The target is a NifU-like protein involved in Fe-S cluster formation, from Puniceispirillum.

Target sequence: MDALYQKQILSLAHSARASTLDFTPAYTASCNNPVCGDRVTVSIAIKAEHISDINVAVKGCALCEAGAGLLLESARHEHLDRINALGTSLRAFLDTGNEDEKQPGDETSTQIQVFAPVKPISNRHKCVTLAFDAFDEAIGLFRADRDLVKSP

Starting binder sequence: SEERKERTIRKMERFLKRMMKFILKEAKEELKAKGRISKDQKKQLGKRENSVLALLMRIARRKGYFSKRDMRSLKRLLKRVMRRQAKRDLS

A model of the two together, with the target as the first chain:
């Protein structure tokens, strides 16, 4: 792995490890990767469909921590739909393998590019995306709460 | 009022089935990779299922038109949906 990518990945992993739960979460979800034993717990607070606060807790490898770090650094104060879109883009990016095609001008795309070295390592893709799986589950709980409460 | 309850129950069943797909994904992956689902995974499944169930029961209580009997019946129904979905997805 290129030394530059290693630094960027480790920086994201550090962000995840430094995260502390210092708010009362509205929704919490955990996901695990049973192949490698990774586990991510995502805790969120939501105001007006924006992530007002987020915590990640990771037990796993540096790639799992880095994926959680990306989520943590990207989500605060963003609309939940934008973070769902980021997760979709990350999964699509990893699924393209060694393709070098880059889309210009998107800061989200730049953040995803950190994981370019993982593209050819298909059995490691789940490590990177696990935090986004947990986030999607937590948002699913929010959407059910919102939609079912408003139902006549 | 019975019509309101029925609509809410149908919506809860649809939502629960969607959430169960997320919850069962990791158990399916473990089953594919290791040929069985570990005790730890079964424990985590139970916790996640209980969280979704607790949310739906809280919503039903907030609606205000489910009696105590209705709430017990709803809980049993939702547990059956979860068990059926798990059998379907993990077979």
């Amino acid at each position: 792995m290129d030394a530059l990518y290693q630094k960027q990945i480790l920086s994201l992993a550090h962000s995840a490890r430094a995260s502390t739960l210092d708010f009362t979460p509205a929704y919490t979800a955990s996901c695990n990767n049973p192949v490698c034993g990774d586990r991510v717990t995502v805790s969120i607070a939501i105001k007006a469909e924006h992530i007002s606060d987020i915590n990640v807790a990771v037990k796993g490898c540096a790639l799992c921590e880095a994926g959680a770090g990306l989520l943590l650094e990207s989500a605060r104060h963003e609309h939940l739909d934008r973070i769902n879109a980021l997760g979709t883009s990350l999964r699509a990016f990893l699924d393209t393998g060694n393709e070098d095609e880059k889309q210009p001008g998107d800061e989200t795309s730049t953040q995803i590019q950190v994981f370019a070295p993982v593209k050819p390592i298909s059995n490691r893709h789940k490590c990177v995306t696990l935090a986004f799986d947990a986030f999607d589950e937590a948002i699913g709980l929010f959407r059910a709460d919102r939609d079912l409460v408003k139902s006549p | 009022s019975e019509e309101r309850k029925e609509r809410t129950i149908r919506k809860m069943e649809r939502f629960l089935k969607r959430m169960m797909k997320f919850i069962l994904k990791e158990a399916k992956e473990e089953l594919k990779a290791k040929g069985r689902i570990s005790k730890d995974q079964k424990k985590q499944l139970g916790k996640r299922e209980n969280s979704v169930l607790a949310l739906l029961m809280r919503i039903a209580r907030r609606k205000g038109y489910f009696s105590k009997r209705d709430m017990r019946s709803l809980k049993r129904l939702l547990k059956r949906v979860m068990r059926r979905q798990a059998k379907r997805d993990l077979s």

Every structure and binding outcome here was predicted by computation, and none was measured.

## Trial 1: Q44→L/L55→N

With Q44→L/L55→N introduced, the binder's predicted affinity for the target fell. Both substitutions were in its second helix, where one removed a polar amide and the other put an amide in place of a hydrophobic leucine. Neither design settled into a reliable pose, so no contact could explain the drop. The starting design remained the current lead.

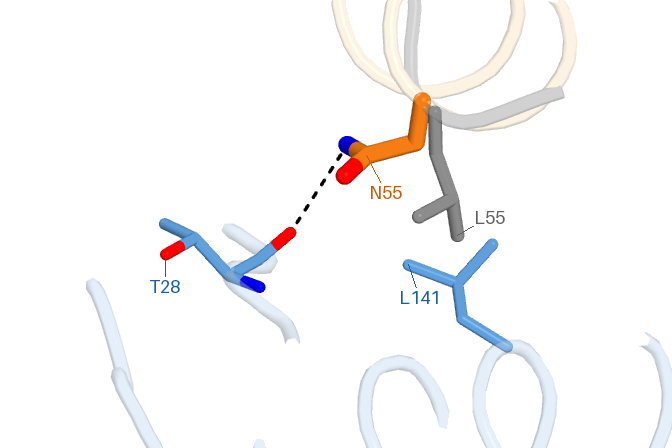
Binder L55→N near target T28 and L141, with the old binder laid onto the new pose; in close-ups, old side chains are gray, new ones orange and target residues blue. These views use one predicted model apiece and draw its polar contacts as dashes; the discussion ignores those that don't recur across predictions.

## Trial 2: I59→M

I59→M likely disfavored complex formation. It kept this second-helix position hydrophobic but traded a branched side chain for a longer, more flexible one. The binder's placement was still too uncertain to show why that mattered, and isoleucine stayed.

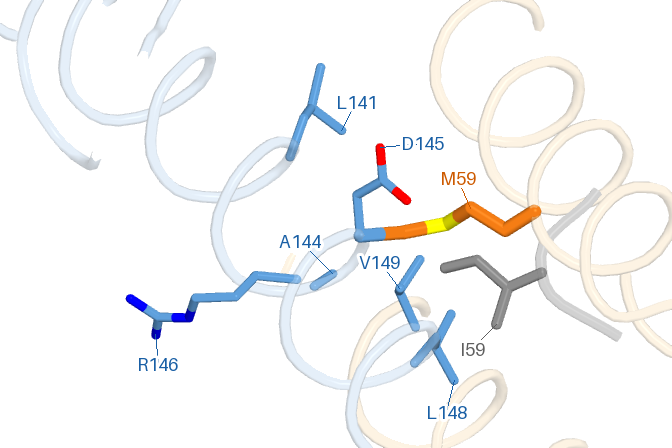
Binder I59→M with target L141, A144, D145, L148 and V149.

## Trial 3: E26→N/L55→Y

Binding-wise, the E26→N/L55→Y variant was predicted to be impaired. The binder lost a negative charge in its first helix and gained a bulky aromatic ring in its second. With no dependable pose, neither substitution could be singled out, and both were dropped.

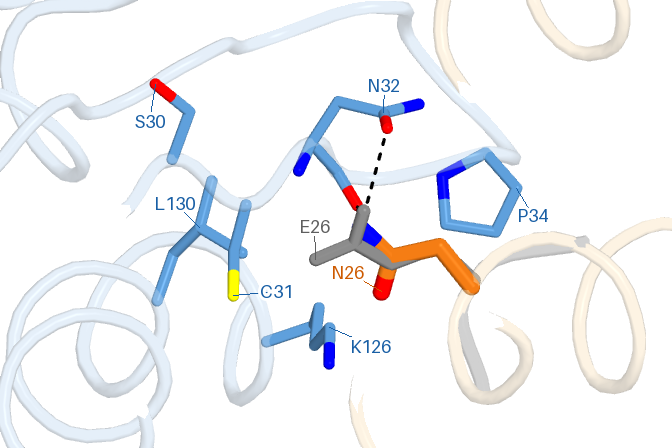
Binder E26→N with target S30, C31, N32, P34 and K126.

## Trial 4: F22→S/R48→A

Carrying F22→S/R48→A, the design was probably a weaker binder than the current lead. Each helix gave up a large side chain, aromatic in the first and positively charged in the second. The docking remained unresolved, and the pair was set aside.

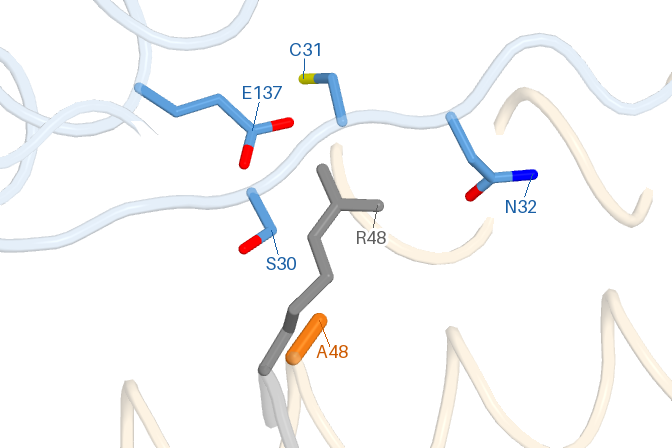
Binder R48→A with target S30, C31, N32 and E137.

## Trial 5: I23→R/E26→H

With I23→R/E26→H introduced, the computed affinity declined. Together they made the binder's first helix more positive, and neither was kept. Both replacements of binder E26 had now come in weaker designs, although each had a companion substitution and neither gave trustworthy contacts.

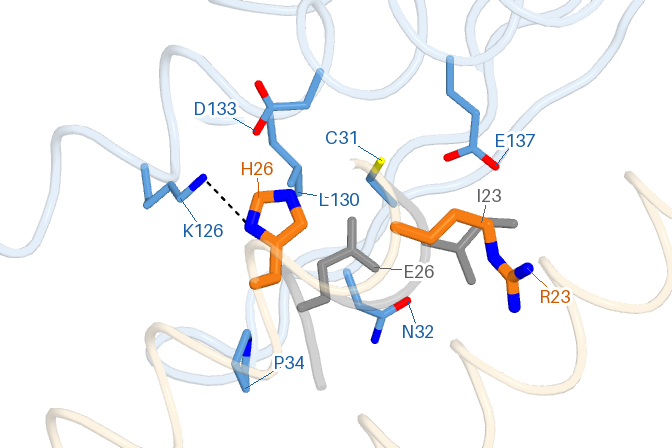
Binder I23→R/E26→H with target N32, K126, L130, D133 and E137.

## Trial 6: R48→V

R48→V was predicted to work against complex formation. This time the binder's arginine was replaced on its own, so the loss belonged to that position. Its reach or charge may have mattered, as alanine and valine both lack them, but there was no firm pose to check this against. Arginine stayed.

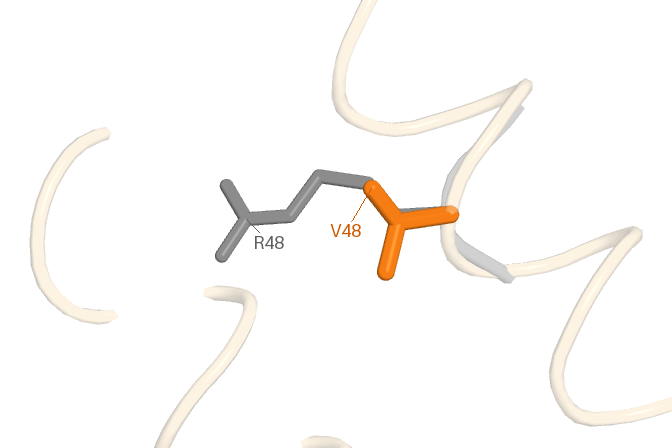
Binder R48→V, with the old binder laid onto the new pose and no target residue close enough to draw.

## Trial 7: E29→D/I59→F

In modelled binding, the E29→D/I59→F variant was worse off. It shortened an acidic side chain in the binder's first helix and put a ring at position 59 in the second. Once more the pose was too uncertain to offer an explanation, and the starting design remained the current lead.

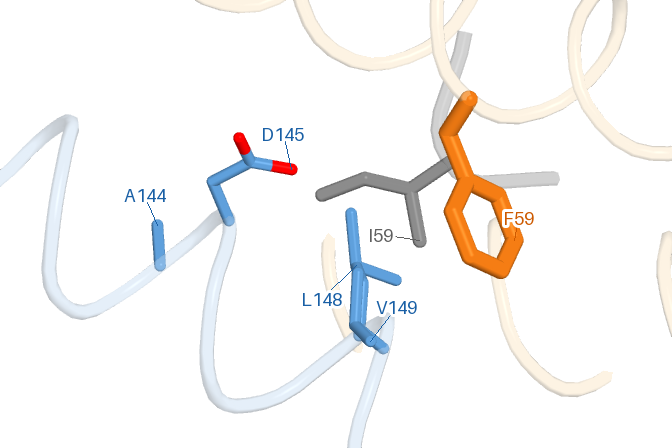
Binder I59→F with target A144, D145, L148 and V149.

## Trial 8: F22→K/Q41→M

Carrying F22→K/Q41→M, the design was probably a far stronger binder than the current lead, and it took over that role. A credible pose appeared for the first time. M41, in the binder's second helix, rested against P34 in a target loop, where methionine's flexible, nonpolar side chain is a natural partner for the proline ring. Binder K22, in the first helix, made no consistent contact with the target.

The new packing may have anchored the binder, or the lysine may have helped indirectly. Because they arrived together, neither could take the credit alone.

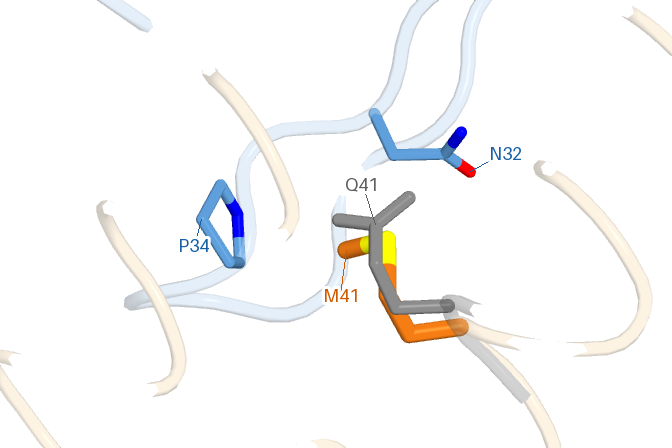
Binder Q41→M with target N32 and P34.

## Trial 9: K11→R/R62→K

With K11→R/R62→K introduced, the predicted affinity rose, and both substitutions joined the current lead. In the binder's first helix, R11 lay against target L148 and hydrogen-bonded to target S151, just as the lysine had. In the second helix, K62 preserved the arginine's salt bridge to target D145.

Either basic residue suits these jobs, since each has a nonpolar stem for packing and a charged tip that donates hydrogen bonds. The unchanged contacts did not explain the gain.

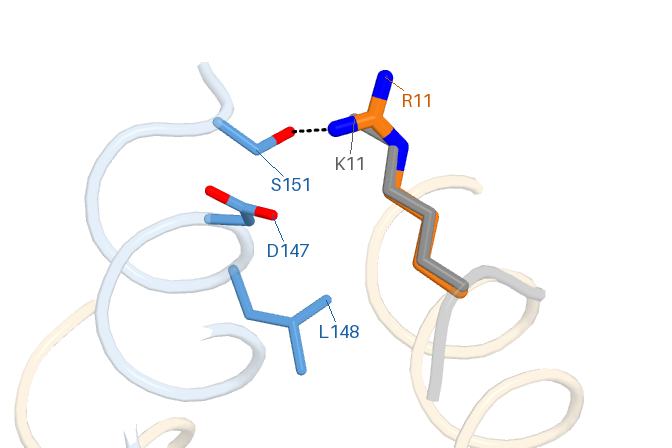
Binder K11→R with target D147, L148 and S151.

## Trial 10: Q44→H

Q44→H likely hindered complex formation and was not kept. The glutamine, in the binder's second helix, had packed against R39 on a target strand. Histidine kept that contact and also reached target S30 and N32, while binder M41 picked up target N32 as well.

Touching more of the target therefore did not mean better predicted binding. A flexible amide may fit this polar surface more comfortably than a rigid ring, though the contacts themselves showed no defect.

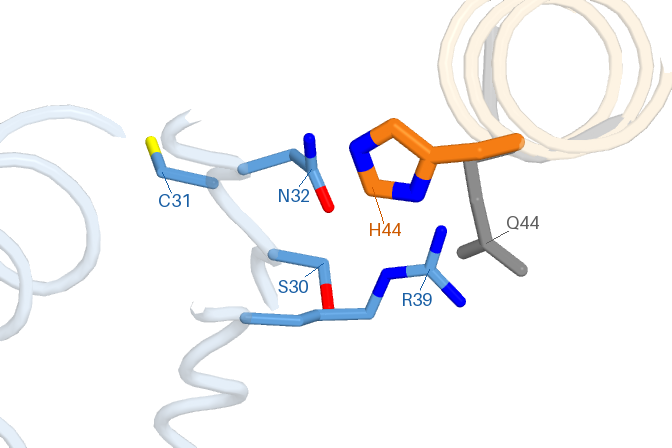
Binder Q44→H with target S30, C31, N32 and R39.

## Trial 11: E29→I

Binding-wise, the E29→I variant was predicted to be essentially unchanged. The glutamate, in the binder's first helix, had formed a salt bridge with target K126. Isoleucine gave that up and leaned on target P34 instead. The nonpolar contact may have roughly compensated for the lost charge pair, and the current lead kept E29.

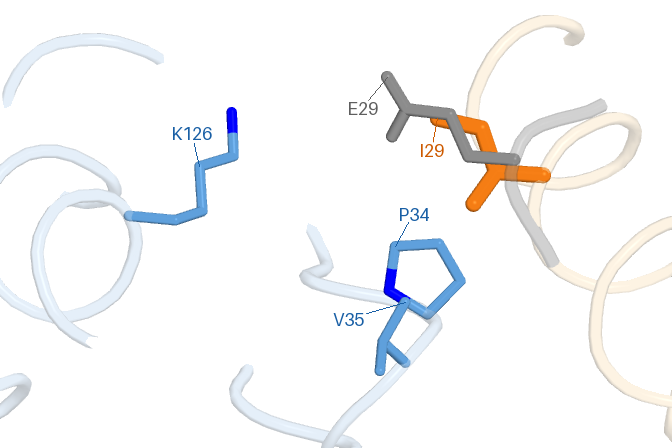
Binder E29→I with target P34, V35 and K126.

## Trial 12: S51→T

Carrying S51→T, the design was probably a stronger binder, and it became the current lead. The serine, in the binder's second helix, had no lasting contact with the target. Threonine just grazed T28 on a target strand and L141 on a target helix. Its extra methyl group may have begun to fill the space beside them, although such light contact was only a tentative explanation.

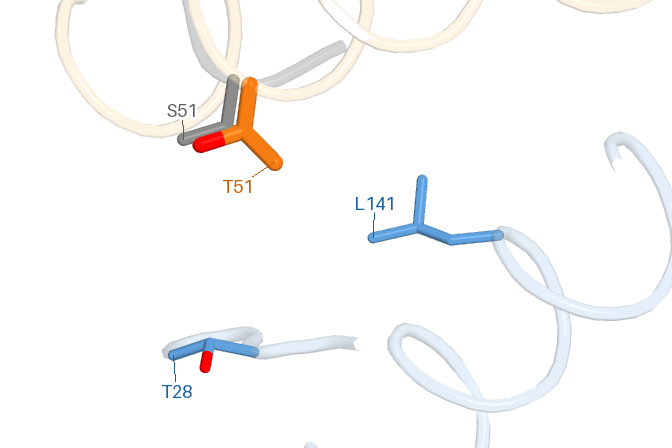
Binder S51→T with target T28 and L141.

## Trial 13: T51→R

With T51→R introduced, the expected affinity held about steady. Arginine packed more fully against target T28 but no longer brushed target L141. That two such different residues did similarly suggested that binder position 51 benefited from reaching the target at all, more than from a particular chemistry. Threonine stayed.

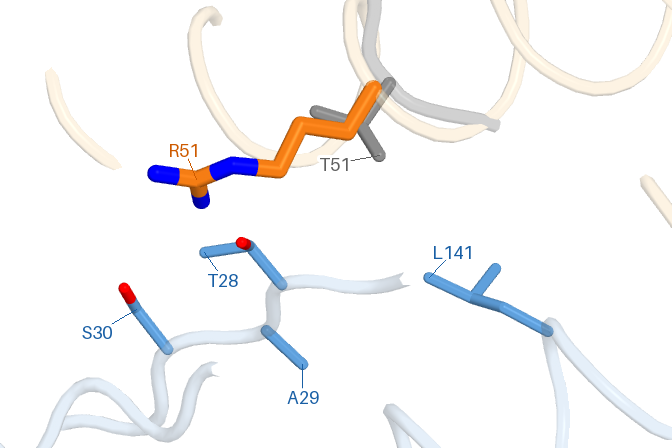
Binder T51→R with target T28, A29, S30 and L141.

## Trial 14: R11→K/L55→E

R11→K/L55→E likely disfavored complex formation by a wide margin, and the pair was rejected. The binder no longer had a reliable pose. In the current lead, R11 had engaged target L148 and S151, while L55 had packed against L141 and D145 on the target helix.

Lysine at binder position 11 had already been compatible with a good pose in trial 8, making the glutamate the likelier culprit. It would bring a negative charge up against a hydrophobic leucine and an acidic aspartate. That remained an inference, since L55→E was not tried alone.

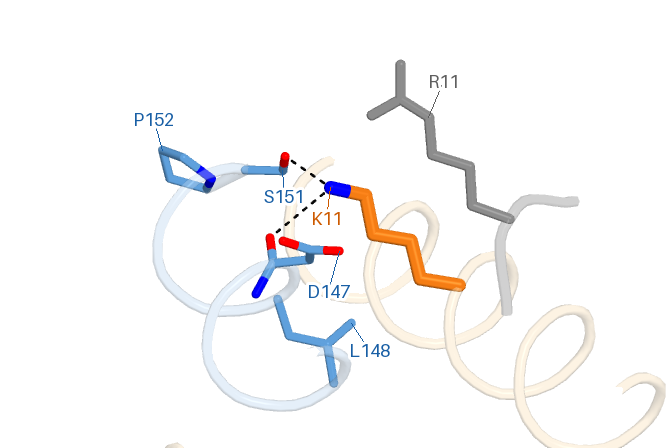
Binder R11→K with target D147, L148, S151 and P152.

## Trial 15: V52→N/L55→H

In predicted binding, the V52→N/L55→H variant was severely impaired and was discarded. Both second-helix positions lost touch with target L141, which binder V52 had skimmed and L55 had packed against. Binder H55 still lay against target D145 and gained a hydrogen bond to it, but binder R58 lost its salt bridge to that aspartate and I59 lost its packing there. Farther away, the salt bridge between binder E29 and target K126 disappeared.

The new hydrogen bond seemed poor compensation for the lost hydrophobic contact and the wider disruption. Every replacement of binder L55 had been more polar and had come in a weaker design, though always alongside another substitution.

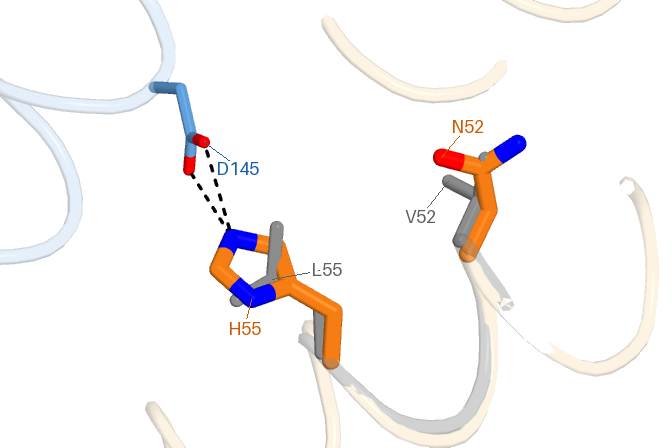
Binder V52→N/L55→H near target D145, with the old binder laid onto the new pose.

## The best design and what the target favors

The best design was the one from trial 12, carrying K11→R/F22→K/Q41→M/S51→T/R62→K. It had a confidently modelled interface and was predicted to bind far better than the starting design.

Final binder sequence: SEERKERTIRRMERFLKRMMKKILKEAKEELKAKGRISKDMKKQLGKRENTVLALLMRIARKKGYFSKRDMRSLKRLLKRVMRRQAKRDLS

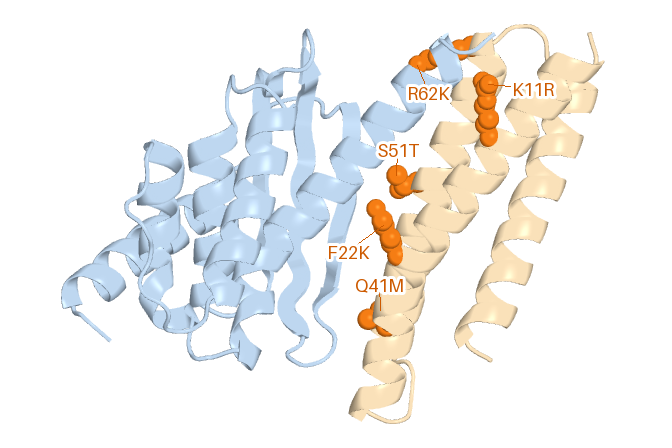
The whole final complex, with the target pale blue, the binder pale orange and side chains that differ from the start as orange spheres.

The predictions favor hydrophobic side chains along the target helix from G140 to V149. Binder F15 covered target G140, L141 and A144, while binder L55 and I59 together covered target L141, D145, L148 and V149. Basic residues suit the edges of this patch: binder R58 and K62 paired with target D145, binder R11 hydrogen-bonded to target S151, and binder K63 bonded to the nearby target backbone.

The target's strands favor long polar side chains. Binder E26 hydrogen-bonded to target N32, and binder R48 linked the backbone of target S30 with target E137, against which binder M19 packed. Binder D40 and Q44 met target R39. The loop proline, target P34, accommodated nonpolar packing from binder M41, with binder E30 and K34 also in contact.

Binder position 29 tolerated glutamate or isoleucine, and position 51 did best with threonine or arginine. The predictions argue against valine at binder position 48, methionine at 59 and histidine at 44. Although no variant isolated the effect, the strongest caution is against polar or acidic replacements for binder L55, where it meets target L141.